The target is ladderlectin-like isoform X1 from the milkfish, Chanos chanos, and the sequence used may represent a single domain of the protein.

Target sequence: MAIFTWFLCFCFALGVKTGGSAAACDEGWDQHESKCYKFIANPVTWSDAELSCLNSGGNLASVHTFEEYTFLQKIVQATAGKMAEAWIGAQDATQENVWLWSDGSRFDYTYWAPRQPDNAGGIEDCVQMNAQATHQWNDLPCSRELPYLCEKDL

The site combines a helical face, bearing W46, S47, D48, E50, L51 and L54, with neighbouring loops that include A93 to E96, G121 to I123 and S143, and the strand residue D125. The binder is a miniprotein of 66 residues.

Starting design: QLFSNSSASIQAQKIFLLIFLAEKSRGGSAREKRRRIRAEFRKYQNASPEEKERLLEELEEEYRRQ

This is the structural model for those sequences.
Amino acid sequence: MAIFTWFLCFCFALGVKTGGSAAACDEGWDQHESKCYKFIANPVTWSDAELSCLNSGGNLASVHTFEEYTFLQKIVQATAGKMAEAWIGAQDATQENVWLWSDGSRFDYTYWAPRQPDNAGGIEDCVQMNAQATHQWNDLPCSRELPYLCEKDL
Amino acid sequence: QLFSNSSASIQAQKIFLLIFLAEKSRGGSAREKRRRIRAEFRKYQNASPEEKERLLEELEEEYRRQ
């Protein structure tokens, strides 16, 4: 009867470390392509929403394709149980009819609801998603309080 | 963190600061605040590179006072 109880294998495992980061969003954020998104249900003004997203390491969400927009709508539906109105990152407060994303990306896609933007009252400088029965874009006063969508890079 | 030095980010920072500070200011209608945002942005657009840098620093200082 032989009992082998006396060896410890000194395995010097030099694991090959990948220099890349894990390709996963933070907990509570949803990934689409190279970006992470989060819906925040707490209604605030557009600028307070942007500040909140900045403090999370991101911006209010920009939209560049229909596929990106429908992904944002899925997040809102899943979190709020409905197609809730929410801030996205576009504004023309600095120059009338010059729309800019708060993340500095190119304004190369639009999805305006019928007859929008209409600049009602001459002070509608910020953009919401899920407006009207069509769930498209509308311009609203930046001082309105809405839930919002943040984005950030992986 | 909040204020990176990339050039695209610098313009985005200025725009955010203009809107944020206008909303936090006391008094004035939404229309008056809108006129101020637009006037300040036009001043920035027309400024020399040295003046643009100074104007952003002034906005950042005002923001820190909030």

Binder helix 1 lays F16, I19 and F20 against the target's helical face, while helix 2 meets the loops through A30, R31, R34, I37, R38 and F41. All structures and binding outcomes here are computed, and none is measured. Each variant is compared with the template, the best design up to that point.

## Variant 1: F20W+A30Y

With F20W+A30Y in place, the target is predicted to be engaged less well than by the template. W20 still rests on target S47 and L51 and adds a hydrogen bond to D48, while Y30 extends from target I123 to bond with D125. Binder F16 loses touch with target S47. The added bulk may fit poorly, but neither replacement can be singled out.

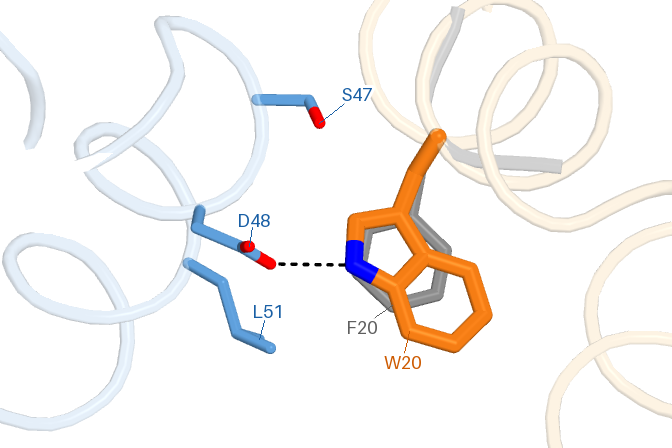
F20W beside target S47, D48 and L51, with the old side chain in gray, the new one in orange and target residues in blue. Here and below, any dashes link polar atoms that lie close in one sampled model; the text counts only contacts that most of the models share.

## Variant 2: S9Q+A30E

The next variant, S9Q+A30E, is modelled as a tighter binder than the template. E30 keeps the alanine's contact with target I123 and gains a hydrogen bond to S143, whose hydroxyl suits a carboxylate partner. Q9 only grazes target D103, so E30 seems the likelier contributor, although the pair is not separated. Both replacements enter the template.

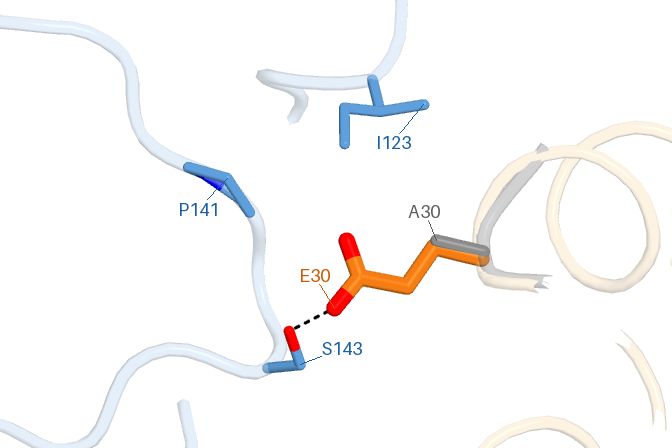
A30E with target I123, P141 and S143.

## Variant 3: E30R

E30R: a worse binder in the prediction. Arginine touches target I123 and bonds to S143 just as glutamate does, so the contacts do not explain the loss. Another positive charge beside binder R31 and R34 may be unfavourable.

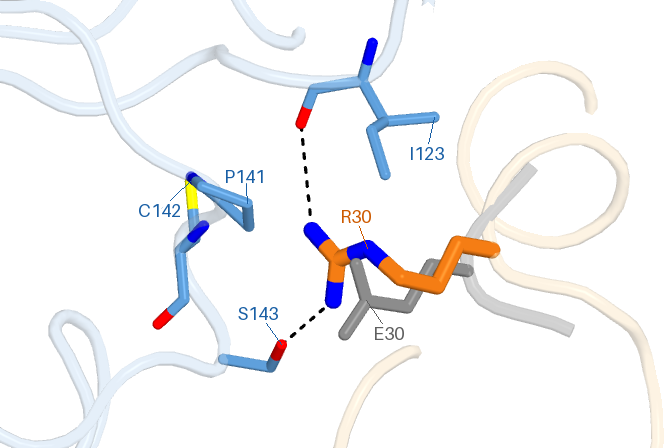
E30R with target I123, P141, C142 and S143.

## Variant 4: F20H+E30A

By the model's reckoning, F20H+E30A binds far more weakly than the template. H20 stays against target S47 and L51 and forms hydrogen bonds to S47 and D48. Restoring alanine at position 30 removes the bond to target S143, a plausible cost that the histidine's polar contacts do not appear to repay.

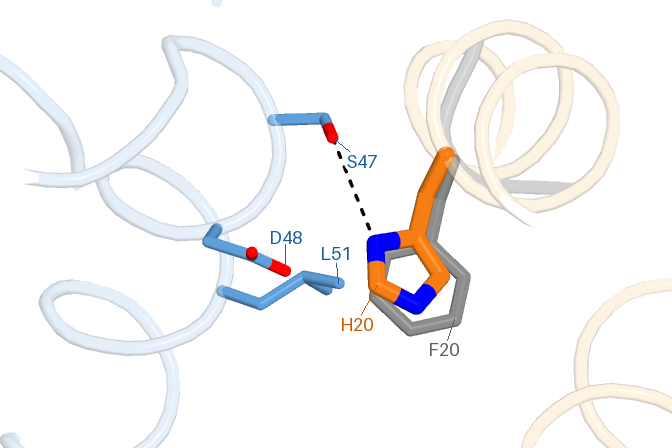
F20H with target S47, D48 and L51.

## Variant 5: F20L+R31S

Carrying F20L+R31S, the binder is expected to fall far short of the template. Leucine touches target S47 but no longer reaches L51. Serine gives up the arginine's hydrogen bond to the backbone of target G121, and binder E30 loses its bond to S143. Both helices lose contacts, and either shorter side chain could be responsible.

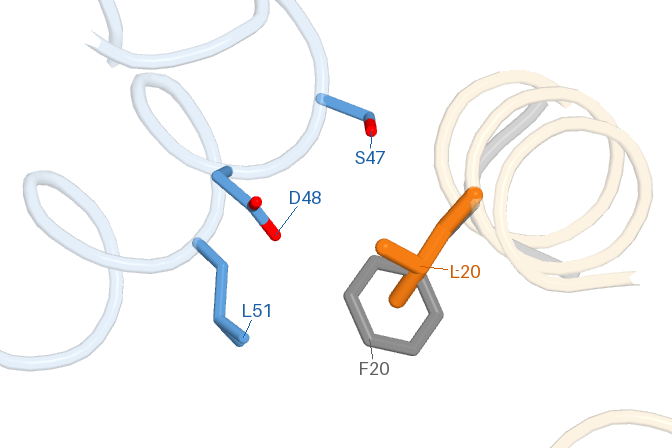
F20L with target S47, D48 and L51.

## Variant 6: I37T+Q45M

With I37T+Q45M, predicted engagement of the target is poorer than the template's. I37 sits against target A93 and T94, which the smaller, more polar threonine only skims. M45 also loses the glutamine's faint contact with target Q95. Reduced hydrophobic cover at position 37 is a reasonable, unproven explanation.

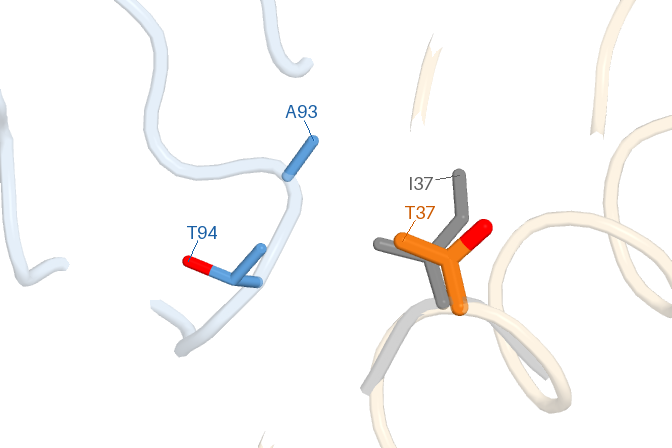
I37T with target A93 and T94, the old binder laid onto the new pose.

## Variant 7: E23N+R31S

The E23N+R31S variant is computed to be a much looser binder than the template. In the template, E23 lies lightly against target T45, S47 and S143, and R31 bonds to the G121 backbone. Shortening both may remove useful polar contacts, but the variant cannot be placed reliably on the target, so its own contacts are unknown.

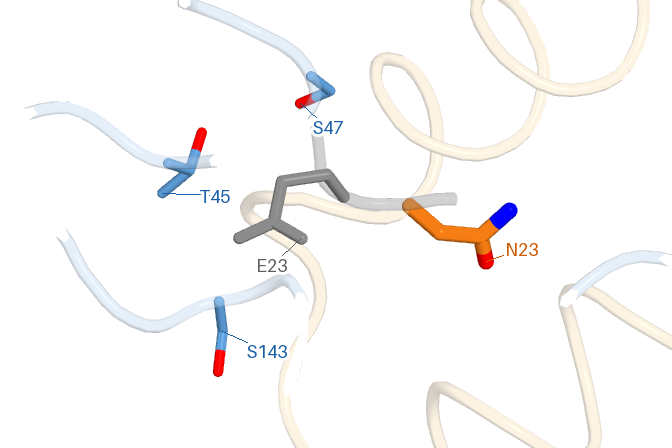
E23N with target T45, S47 and S143.

## Variant 8: R31H

R31H: essentially no change in predicted binding. Histidine gives up the hydrogen bond to target G121 and lies against G122 and I123 instead. That bond is therefore apparently dispensable, at least when a ring covers the loop. The template keeps R31.

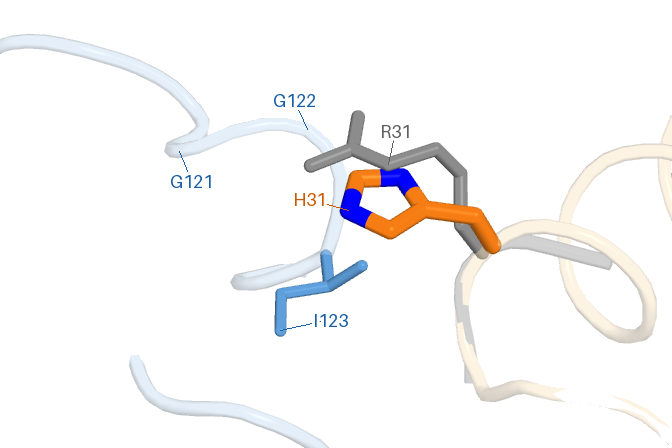
R31H with target G121, G122 and I123.

## Variant 9: R31E+I37S

The model rates R31E+I37S far weaker than the template and finds no dependable placement for it. Glutamate cannot donate the arginine's hydrogen bond to target G121 and brings negative charge toward an acidic region. Serine offers little to cover target A93 and T94. Either could account for the loss.

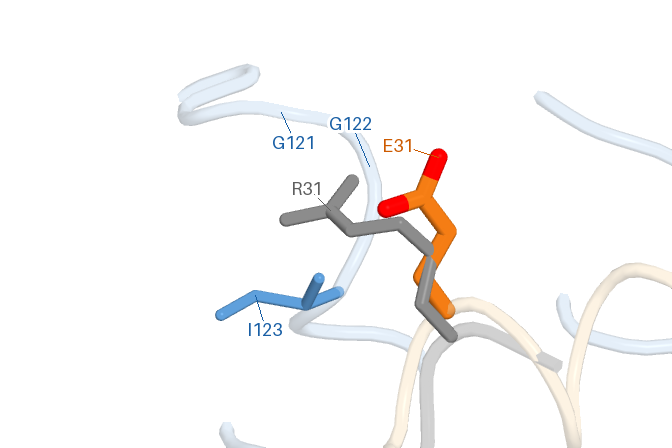
R31E with target G121, G122 and I123.

## Variant 10: I37N+R38Y

With I37N+R38Y included, the binder is predicted to underperform the template by a wide margin. R38 forms salt bridges with target E96 and D125 and bonds to the backbone of D92 and A93. Tyrosine lacks that charge, and asparagine puts a polar group where I37 meets target A93 and T94. These explanations remain inferences, since the variant's position on the target is uncertain.

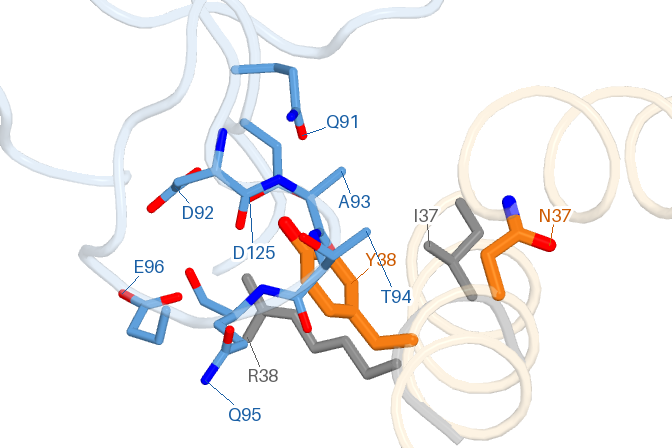
R38Y and I37N with target Q91 to E96 and D125, the variant laid onto the earlier design's pose.

## Variant 11: Q13R

With Q13R in place, the target is predicted to be engaged better than by the template. Q13 has no consistent partner, whereas arginine just reaches target L54, and binder E23 settles against target T45. These small changes hardly explain the gain, though attraction to the target's acidic surface may help. Q13R is carried forward.

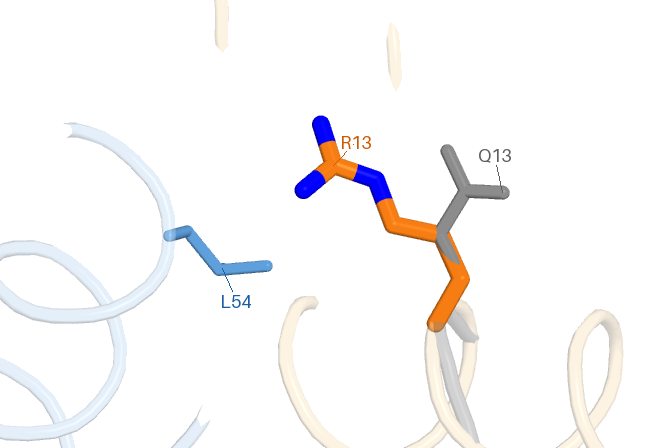
Q13R with target L54.

## Variant 12: R34E+Y63V

The R34E+Y63V variant is modelled as a far looser binder than the template, with no trustworthy bound arrangement. R34 pairs with target E96 and D125 and bonds to the G122 backbone, so glutamate probably turns attraction into repulsion. Valine also replaces the helix 3 tyrosine that rests on target L51.

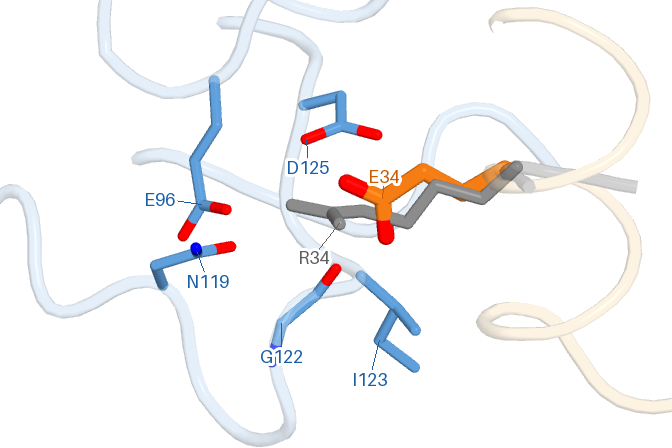
R34E with target E96, N119, G122, I123 and D125.

## Variant 13: S6T+F41Y

S6T+F41Y: predicted binding stays about the same. Neither serine nor threonine at position 6 holds a contact with the target, and Y41 lies against target T94 and Q95 as phenylalanine does. The template is unchanged.

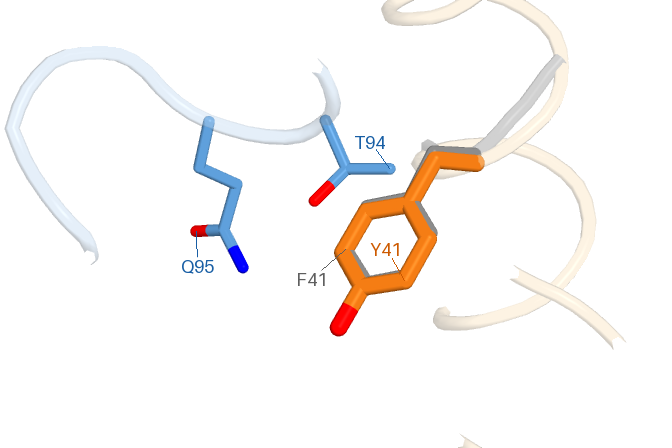
F41Y with target T94 and Q95.

## Variant 14: L56F

By the model's reckoning, L56F is about as good a binder as the template. This helix 3 position makes no lasting target contact with either side chain, consistent with the neutral result. L56 stays.

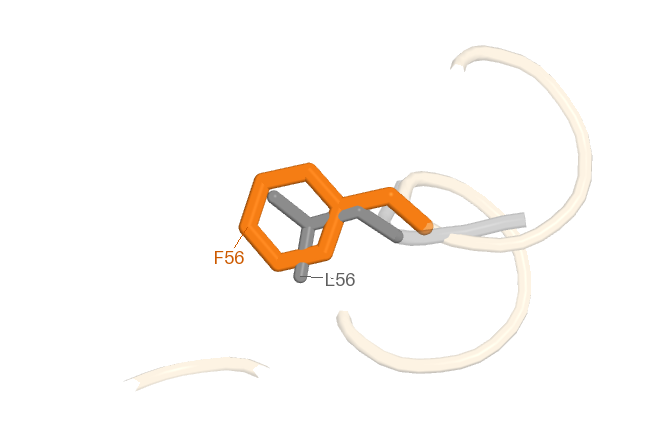
L56F, with no target residue near enough to be drawn.

## Variant 15: F41Y

With F41Y alone, the binder is expected to track the template closely. The ring again meets target T94 and Q95, and the hydroxyl finds no new partner. Either aromatic residue seems to serve, and F41 is retained.

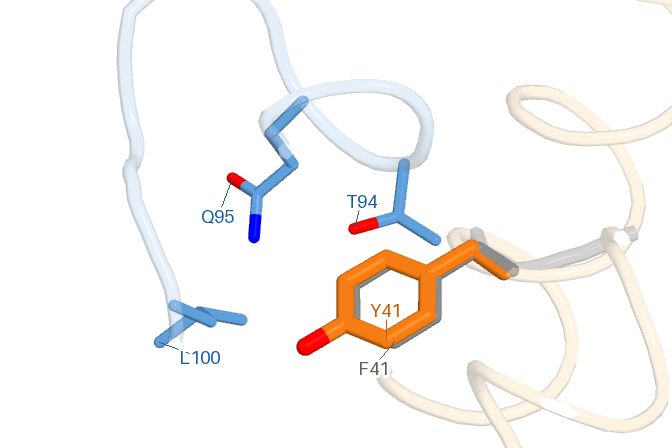
F41Y with target T94, Q95 and L100.

## Variant 16: F16Y+R31K

With F16Y+R31K, predicted engagement is far worse than the template's. Y16 keeps the phenylalanine's contacts with target S47, E50, L51 and L54, while K31 trades the G121 bond for contact with I123. Since R31H loses that bond without penalty, the contacts leave the drop unexplained. Burying a hydroxyl at position 16 may be costly, or lysine may cover the loop poorly.

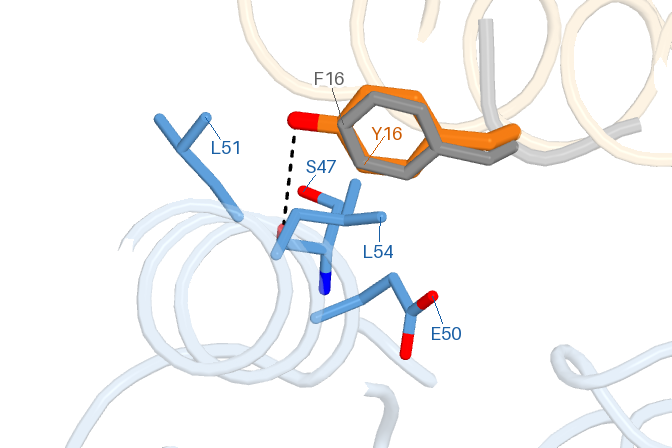
F16Y with target S47, E50, L51 and L54.

## Variant 17: K14F+R34K

The K14F+R34K variant is computed to bind more tightly than the template. K34 preserves the salt bridges to target E96 and D125 and the bond to the G122 backbone, but lies less closely against G122 and I123. Binder R38 loses its bonds to the backbone of target D92 and A93, and position 14 has no stable target contact before or after. The contacts do not explain the gain, and both replacements join the template.

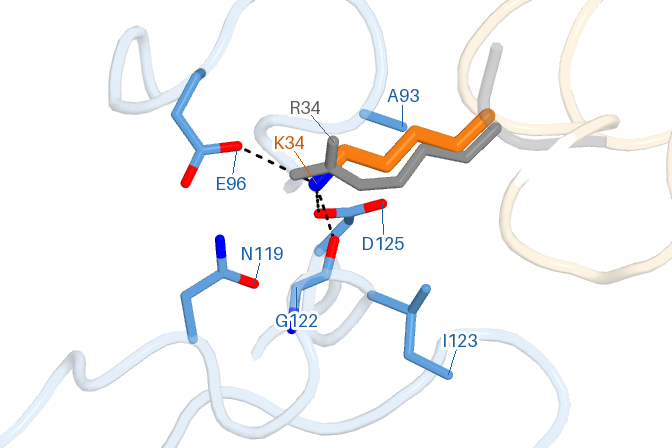
R34K with target A93, E96, N119, G122, I123 and D125.

## Variant 18: F20H+Y63L

F20H+Y63L: little change in predicted binding. H20 bonds to target S47 but leaves L51, and L63 loses the tyrosine's slight contact with L51. Small gains along helix 1, including I15 against target Q91, may compensate. Histidine is thus tolerated here, which suggests that E30A matters in variant 4, although the templates differ. Neither replacement is kept.

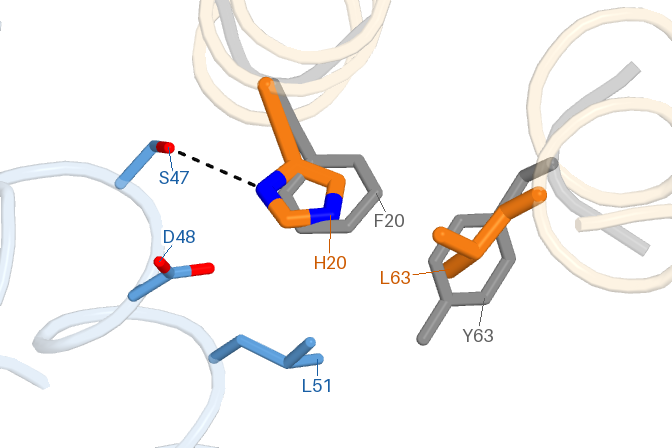
F20H+Y63L, shown with target S47, D48 and L51.

## Variant 19: I15V+F20Y

The model places I15V+F20Y about level with the template. V15 still touches target T94, and Y20 still covers S47 and L51. Both conservative replacements preserve their contacts, and neither is adopted.

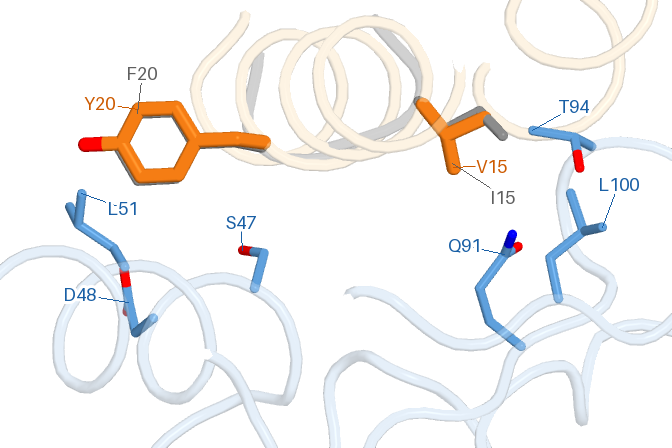
F20Y and I15V with target S47, D48, L51, Q91, T94 and L100.

## What the target favours

The best design is variant 17, which carries S9Q+Q13R+K14F+A30E+R34K. It is predicted to bind far better than the starting design, and its interface is modelled with confidence.

Final design: QLFSNSSAQIQARFIFLLIFLAEKSRGGSEREKKRRIRAEFRKYQNASPEEKERLLEELEEEYRRQ

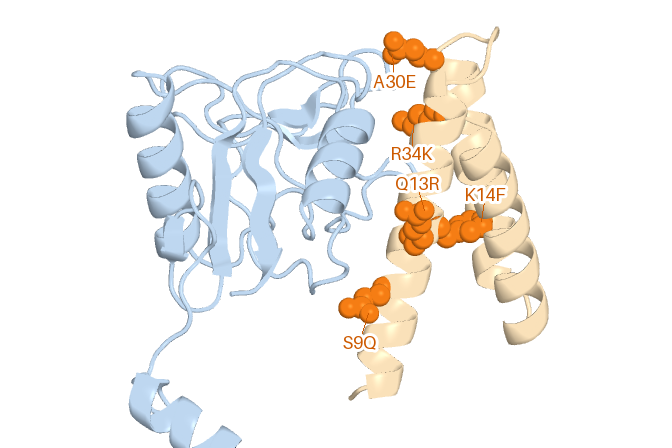
The whole final complex, with the target in pale blue, the binder in pale orange and side chains that differ from the start as orange spheres.

On helix 1, the predictions favour hydrophobic cover of the target's helical face, with F16 on L51 and L54 and I19 on W46 and A93. Position 20 accepts phenylalanine, tyrosine or histidine over target S47, whereas tryptophan and leucine appear only in pairs predicted to bind more weakly. E23 and K24 supply polar contacts to target T45, S47 and D48, and arginine is preferred to glutamine at the peripheral position 13.

On helix 2, they favour glutamate at position 30 beside target S143, arginine or histidine at 31 against the glycine loop, and positive charge at 34 and 38 facing target E96 and D125. Target A93 to Q95 is well served by isoleucine at 37 and an aromatic ring at 41.

The predictions argue against arginine at position 30. Less certainly, because the evidence comes from paired replacements, they also disfavour acidic residues at 31 or 34, serine or lysine at 31, small polar residues at 37, asparagine at 23, and tyrosine at 16 or 38.